Side-chain replacements in a minibinder against a Listeria heme-degrading monooxygenase

The starting design is a 76-residue helical minibinder that sits against a heme-degrading monooxygenase from Listeria, mainly through its second and third helices.

Target sequence: MKKVFITTGTEHYLRQLMANYTGGNVTLLQNFSQSLLYQESTGEKLFQEGAEYRVLQSSGSIKGFGVVVFEYIHLRDEEIPIFLQMYQRASLHFSETPGLQSTKLTKAMNMNKFLIISFWDSEVFFHDWKKSPLSKEITNIMRKNNTQSGFSHEDIYHYPEFSHDAK

Starting design: MSLDEYLDRLERIFKNGPRNFSAAEEVLDSIIEEYAKDNPNEVLLKLMMMWAEAFRKGDFEEFRRKAVELLERVSR

Here is the predicted structure of the unmutated complex.
């Protein structure tokens, strides 16, 4: 089963974790508030702490630049059917969505928590997509969830500068 | 465990109420690990969609029928 593993923390801490890891398929991402380690694997979890999400659907290919958007979505059981239908409709248009590299629909183990991970050429393309009717169907569910079932939100990350790589 | 036994467990979850999709997911996981090794994520999503539709209609037998058809096709 393909999964995504996500660990957040300070840049210093996460770079220490990466330095001790020899597998080479872990990505460091950053935003204004924190850093994030992203790992997609069918194998073992490499970090003792962090969140684990199963990959239900994946489209496109990651290019290794731009921005990565994490949309955390908590749903009640009765909301899951309509969310999955809305996502399936939107997914039919992913290959023609400007600036979209890859999108992954993921779900936390044994929880009604979904995480949409999308990779974009730039933040502008993501904000343009958010104006579309298809994206608004998904965000309407997120708005309702914030009033009843808990917290739904989005975080935007970017790839780090090569600040330490003078070697 | 046989597929019929897994489906019987899913039927009990379905009839006992909508509150714990995670319990259904645990059984679906077991089904996927045993019957759909080649494309586990894709098959899991299809089963989740079928479960959601059947749950909305209140029709577990529709889910059972479609699930058997899918799993027999992918387990060859």
């Amino acid at each position: 089963m393909k999964k995504v593993f996500i660990t957040t923390g300070t840049e210093h801490y996460l770079r220490q974790l990466m330095a001790n890891y020899t597998g080479g398929n872990v990505t460091l991402l950053q935003n204004f508030s924190q850093s994030l380690l992203y790992q997609e694997s069918t194998g073992e979890k490499l970090f003792q702490e962090g969140a684990e999400y199963r990959v239900l659907q994946s489209s496109g290919s990651i290019k290794g630049f731009g921005v990565v958007v994490f949309e955390y979505i908590h749903l009640r059981d009765e909301e899951i059917p309509i969310f999955l239908q809305m996502y399936q409709r939107a997914s039919l248009h992913f290959s023609e969505t400007p600036g979209l590299q890859s999108t992954k629909l993921t779900k936390a183990m044994n929880m009604n928590k979904f995480l949409i991970i999308s990779f974009w050429d730039s933040e502008v393309f993501f904000h343009d997509w958010k104006k579309s009717p298809l994206s608004k169907e998904i965000t309407n569910i997120m708005r309702k969830n914030n009033t009843q079932s808990g917290f739904s939100h989005e975080d935007i990350y970017h790839y780090p500068e090569f600040s330490h790589d003078a070697k | 465990m046989s597929l019929d036994e897994y489906l019987d467990r899913l039927e009990r979850i379905f009839k006992n109420g909508p509150r714990n999709f995670s319990a259904a997911e645990e059984v679906l996981d077991s089904i996927i690990e045993e019957y759909a090794k080649d494309n586990p994520n894709e098959v899991l999503l299809k089963l989740m969609m079928m479960w959601a539709e059947a749950f909305r209609k209140g029709d577990f037998e529709e889910f059972r029928r479609k699930a058997v058809e899918l799993l027999e096709r992918v387990s060859r």

On binder helix 2, F21 lies against target I80 and K107, while E25 and D29 form salt bridges with target K107 and R54. On helix 3, N41 hydrogen-bonds to the backbone of target K2 and V55. Binder L44, L45, M48, M49 and A52 then cover a largely nonpolar stretch running from the target's strand at L56 to its helix at P81 and L84.

All structures and binding effects here, however plausible, are computed rather than measured. Each trial modifies the best design so far, called the parent sequence.

Trial 1. M49→Y is expected to weaken the complex. The binder's methionine rests against target L84, Q85 and Q88, and the variant cannot be placed reliably. A rigid ring may be harder to accommodate than a flexible chain, at least with these neighbouring binder residues.

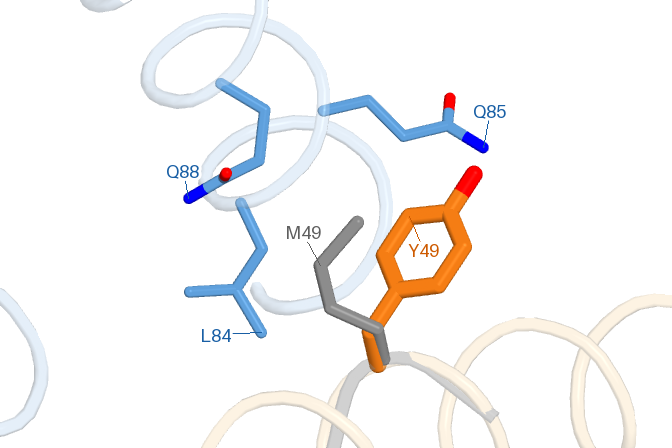
M49→Y beside target L84, Q85 and Q88, with the variant laid onto the earlier pose (old side chain gray, new one orange, target residues blue). Throughout, dashed lines are the polar contacts of just the one model drawn; some don't hold up in repeat predictions, and the text doesn't count them.

Trial 2. For R19→S/E25→P/L45→Y, the prediction is weaker binding than the parent sequence. R19 only grazes target D77, but E25 pairs with target K107 and L45 fits against target L56 and Q57. Proline removes the charge and tends to distort helices, while tyrosine adds bulk. Either could explain the loss, though the variant's pose is uncertain.

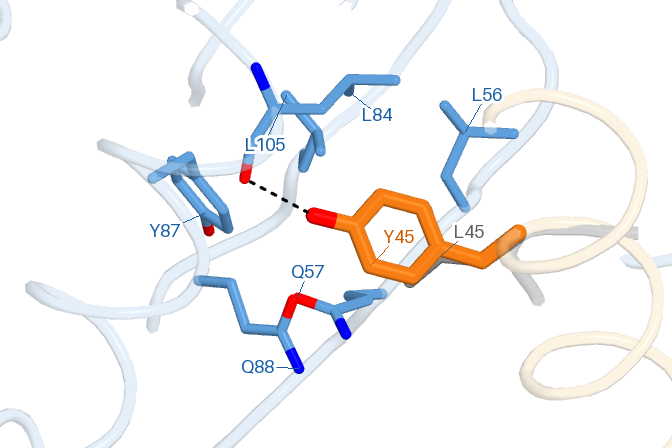
L45→Y among target L56, Q57, L84 and L105.

Trial 3. As far as predicted binding goes, E25→Q/E26→R/L45→Q is detrimental. Glutamine cannot keep E25's salt bridge to target K107, and at 45 it puts a polar group against target L56. E26 hardly reaches target N110. No dependable pose emerges, so charge pairing and nonpolar contact are only suspects.

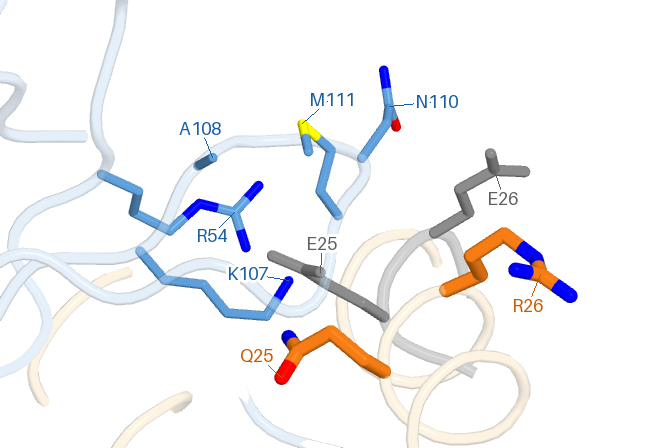
E25→Q/E26→R near target R54, K107 and N110.

Trial 4. The D29→Y/P40→V/R56→K variant is predicted to bind the target worse. It gives up the acid that pairs with target R54 and the proline that touches target M1, whereas R56 only brushes target P81 and Q85. The missing salt bridge is a reasonable explanation, but there is no trustworthy pose to check it against.

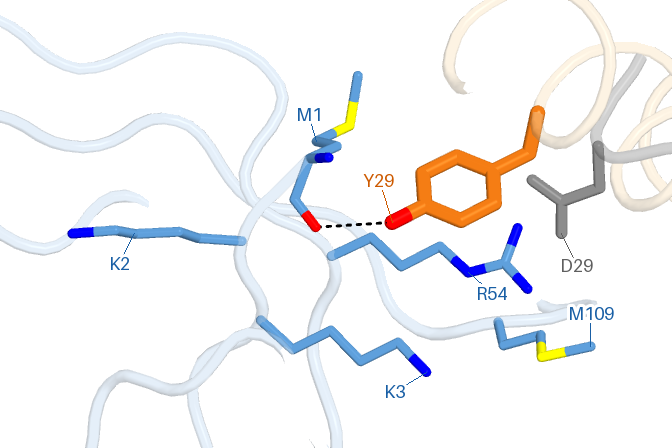
D29→Y near target M1, K2 and R54.

Trial 5. Between the parent sequence and R19→K/A23→E/K37→E, the better predicted binder is the variant. Lysine 19 skims target D77 just as arginine does, positions 23 and 37 make no lasting contact before or after, and binder P40 loses its contact with target M1. The contacts don't explain the gain. All three replacements carry forward.

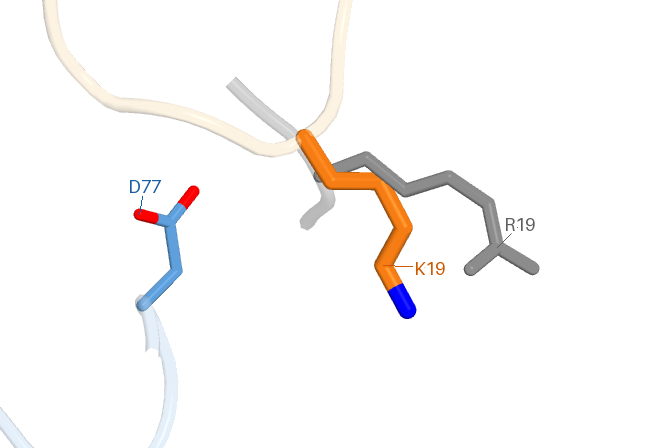
R19→K beside target D77.

Trial 6. E26→R/E42→R/L44→K is expected to loosen the complex. The two glutamates are marginal, near target N110 and L56 respectively, but L44 lies against target M1, R54 and L56. Lysine there would trade a nonpolar contact for a positive charge near R54. Repulsion is plausible, although the variant has no well-defined placement.

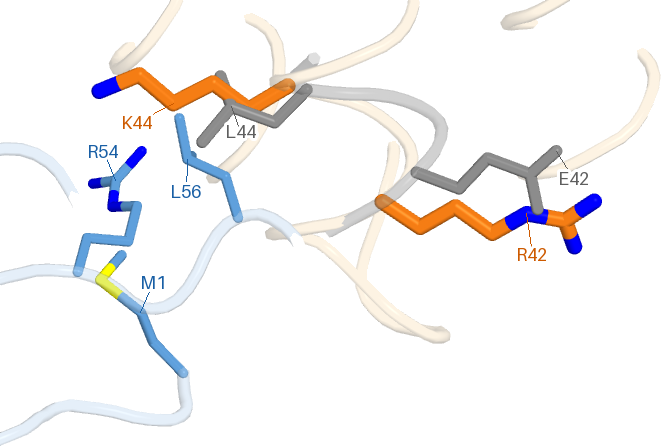
L44→K/E42→R near target M1, R54 and L56.

Trial 7. The call on N41→I/E42→M/M49→Y is much weaker predicted binding. N41 hydrogen-bonds to the backbone of target V55, which an isoleucine side chain cannot do. E42 scarcely meets target L56, and M49 contacts target L84. The pose is unresolved, and the tyrosine, already unfavourable alone in trial 1, may share the blame.

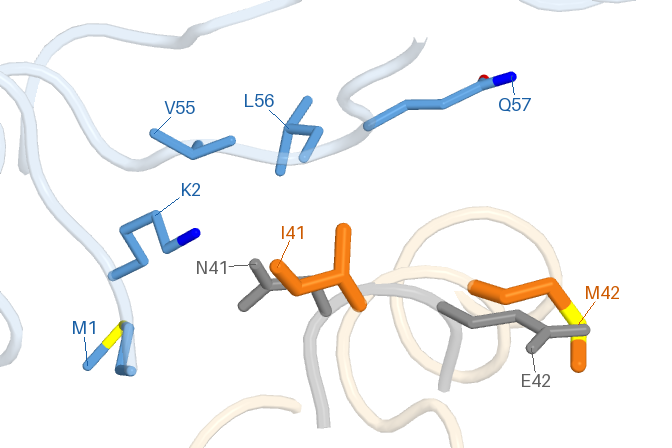
N41→I/E42→M near target K2, V55 and L56.

Trial 8. For modelled binding, F21→Y/E25→R/N41→E is strongly detrimental. In this parent sequence, E25 bridges to both target R54 and K107, so arginine would face like charges. Glutamate at 41 lacks the amide that can donate a hydrogen bond to target V55. F21 makes only glancing contacts here. No reliable pose separates these effects.

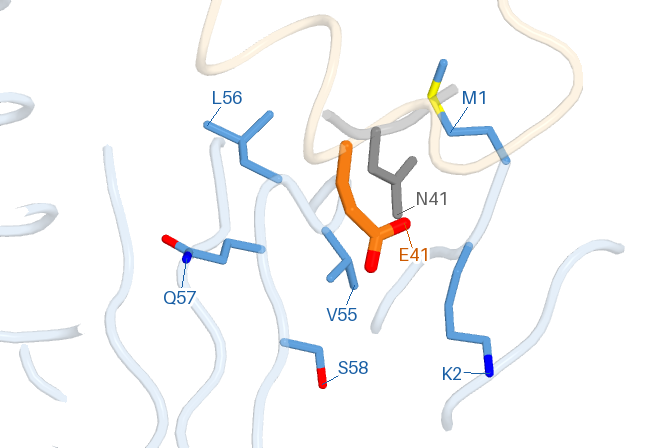
N41→E near target K2, V55 and L56.

Trial 9. The E26→D/E42→K/L45→R variant is predicted to bind far worse. Positions 26 and 42 are peripheral, while L45 sits against target Q57. Arginine would bring a long, charged side chain into the middle of the binding face, a likely cost, though the variant's position on the target is unclear.

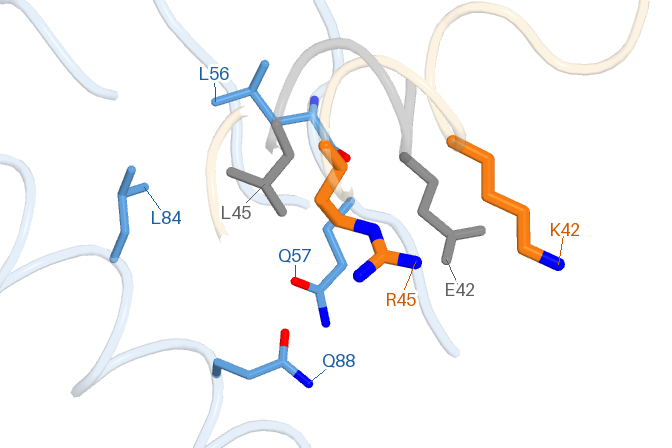
L45→R/E42→K near target L56, Q57, L84 and Q88.

Trial 10. Of the parent sequence and K19→R/I32→A/N41→D, the parent is predicted to bind better. Position 19 still grazes target D77, and alanine 32 loses a faint contact with target M1. More tellingly, D41 drops the hydrogen bond to target V55 and only brushes the area. Aspartate has nearly asparagine's shape, which suggests that the amide's ability to donate a hydrogen bond matters.

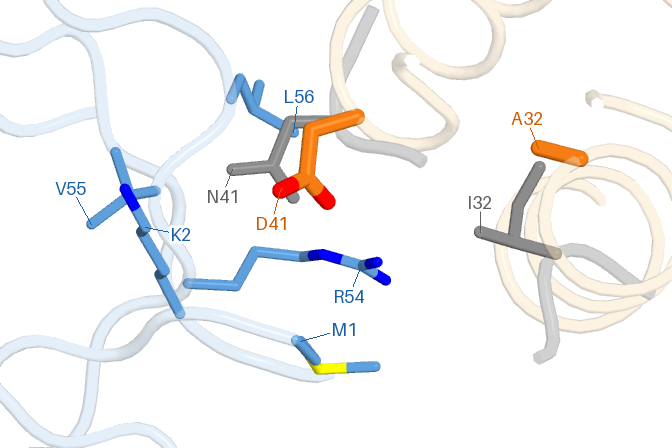
N41→D/I32→A near target M1, K2, R54 and V55.

Trial 11. N20→G/M49→Y/R56→E is expected to strengthen the complex. Y49 reaches target Q88 as well as L84, and E56 hydrogen-bonds to target Q85, where arginine has no steady partner. G20 loses a backbone hydrogen bond to target D77, but binder S22 gains one, and binder P18 and K19 settle against target E78. Glycine may let that loop rearrange. Since tyrosine alone fares worse in trial 1, its effect seems to depend on context. The three carry forward together.

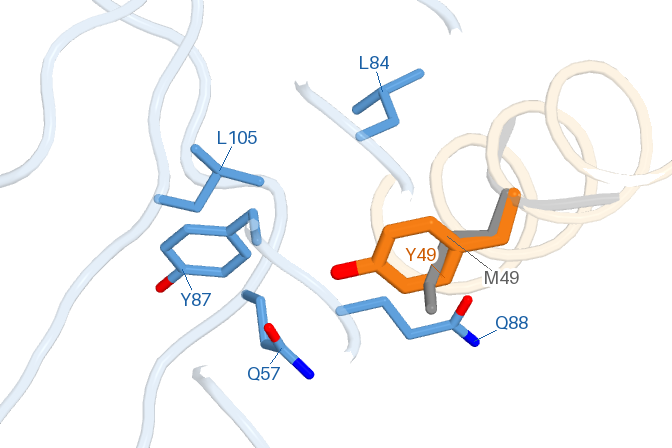
M49→Y near target L84, Y87 and Q88, with the earlier binder laid onto the variant's pose.

Trial 12. With P40→E/N41→D/Y49→F, predicted binding falls sharply. F49 keeps the contacts with target L84 and Q88, E40 just reaches target M1, and binder M48 gains contact with target L56 and L84. D41 touches target M1 and still bonds to the K2 backbone, but loses target R54 and V55. That echoes trial 10, though again the aspartate is not tested alone.

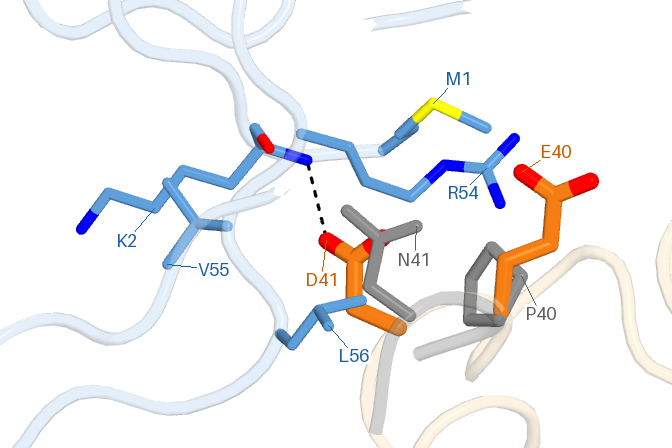
N41→D/P40→E near target M1, K2, R54 and V55.

Trial 13. In terms of predicted binding, F55→L is beneficial. The phenylalanine has no stable contact, whereas leucine nestles against target P81, perhaps because its smaller side chain fits better beside the proline ring. Binder L45 also gains target L105, while F21 loses its backbone bond to target D77 and E56 makes less contact with target Q85. This replacement earns the credit by itself and is kept.

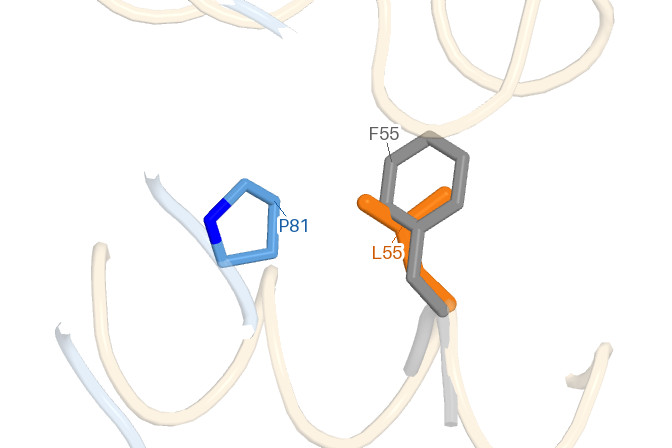
F55→L beside target P81.

Trial 14. The Y6→L/N39→I/R76→Q variant is computed to bind much worse. None of these positions holds a contact with the target before or after, although binder L45 loses target L105. The contacts hardly account for so large a drop. An effect on the binder's fold, or on the loop leading into helix 3, is possible.

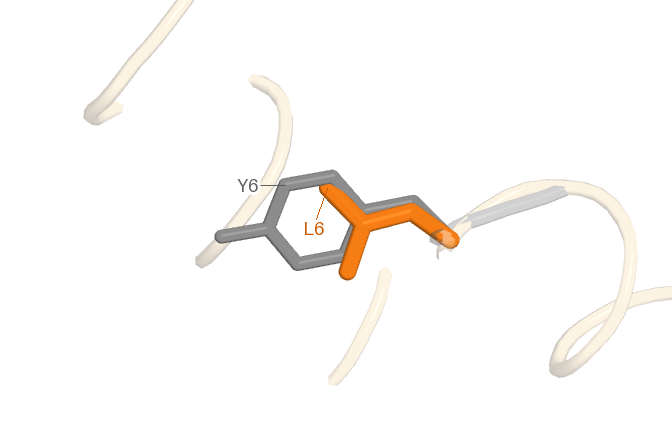
Y6→L, with no target residue close enough to be drawn.

Trial 15. Set against K19→R/D29→E/A52→E, the parent sequence is by far the better predicted binder. A52 sits against target P81, where glutamate would add both bulk and charge. E29 keeps the charge that pairs with target R54 but changes its reach, and K19 only skims target D77 and E78. Crowding at 52 is my guess, as the variant's pose is uncertain.

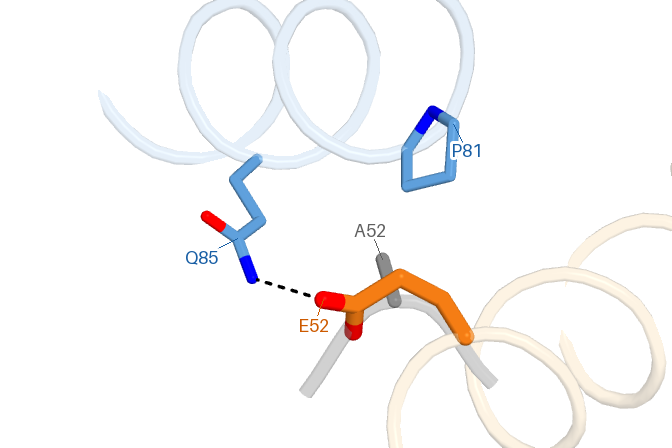
A52→E near target P81 and Q85.

Trial 16. M50→L is expected to leave the complex about as strong. Neither side chain engages the target, and both are nonpolar and comfortable in a helix, which may explain the indifference. The parent sequence keeps M50.

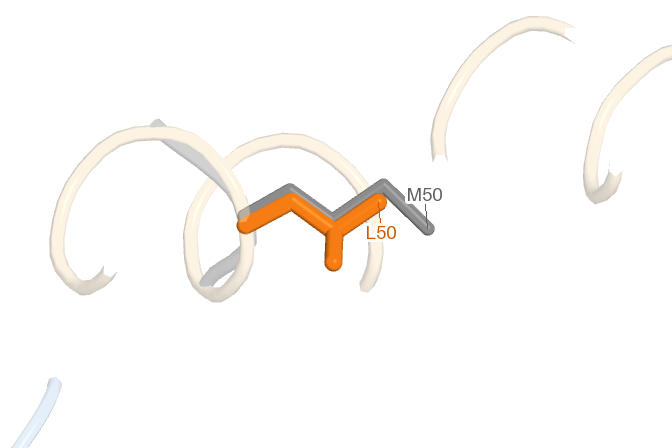
M50→L, with no target residue near enough to show.

Trial 17. For S30→Q/I32→A/K46→Q, the call is improved predicted binding. None of the three has a lasting target contact in either form, but binder N41 gains a hydrogen bond to target R54. The benefit is presumably indirect and cannot be assigned to one replacement. All three are kept, including the alanine that is part of the losing set in trial 10.

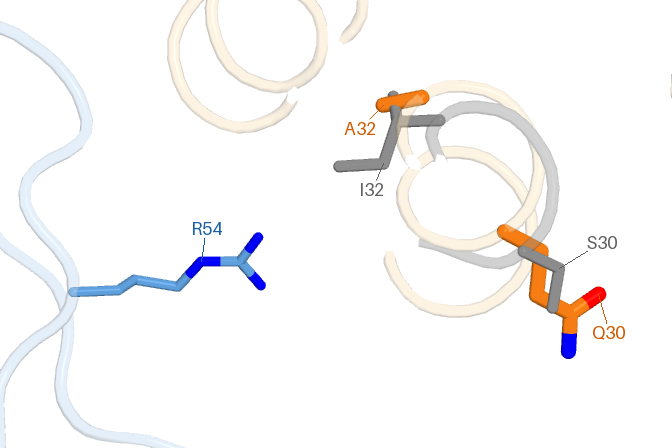
I32→A/S30→Q near target R54.

Trial 18. As far as predicted binding goes, L45→M/Y49→R/A52→M is very detrimental. L45 contacts target L56, Q57 and L105, Y49 covers target L84 and Q88, and A52 meets target P81. Adding charge at 49 and bulk at 52 while reshaping 45 probably disrupts this shared surface, though no convincing pose is available.

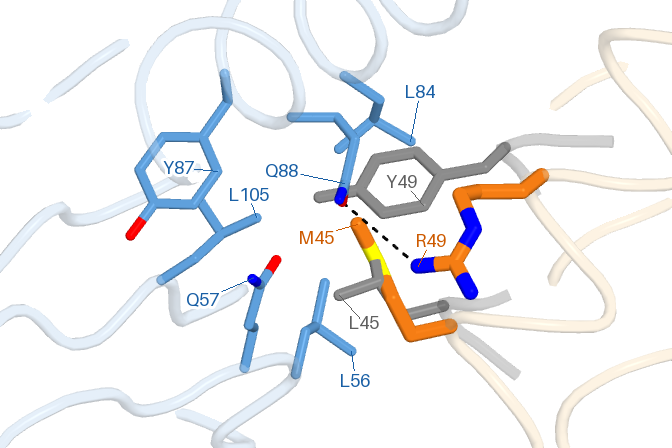
L45→M/Y49→R among target L56, L84, Q88 and L105.

The best design overall comes from trial 17 and carries the replacements from trials 5, 11, 13 and 17. It is predicted to bind far better than the start, with a confidently modelled interface.

Final design: MSLDEYLDRLERIFKNGPKGFSEAEEVLDQIAEEYAEDNPNEVLLQLMYMWAEALEKGDFEEFRRKAVELLERVSR

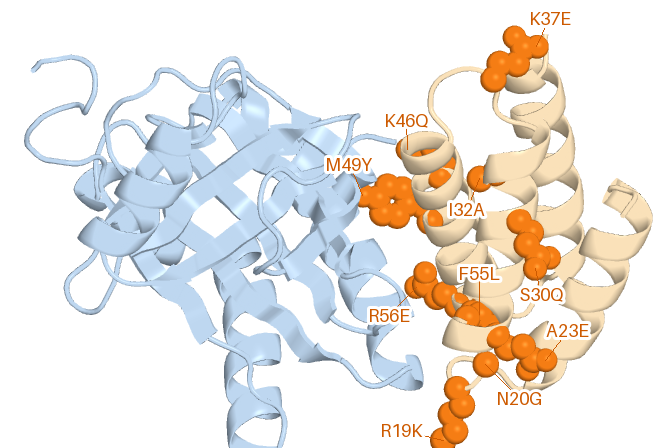
The whole final complex, with the target pale blue, the binder pale orange and side chains that differ from the start as orange spheres.

So what does this target want? The predictions favor a mostly nonpolar centre on the binder: L45 against target L56, Q57 and L105, F21 and M48 against target L84, and a small A52 with L55 against target P81. Leucine at 55 is the only gain isolated to one replacement. Y49 covers target L84 and Q88, but is favored only in combination with other changes.

Around that centre, the predictions favor acids at binder 25, 29 and 33 facing target K107 and R54, and asparagine at 41 bonding to target R54 and the backbone of K2 and V55. Binder S22 and E56 add hydrogen bonds to target D77 and Q85, and the loop at P18 and K19 rests against target E78.

The things to avoid, inferred mostly from grouped replacements, are losing the amide at 41, removing the acids at 25 or 29, placing positive charge at 44, 45 or 49, and enlarging 52. Positions away from the interface also deserve care, since changing them can shift predicted binding in either direction.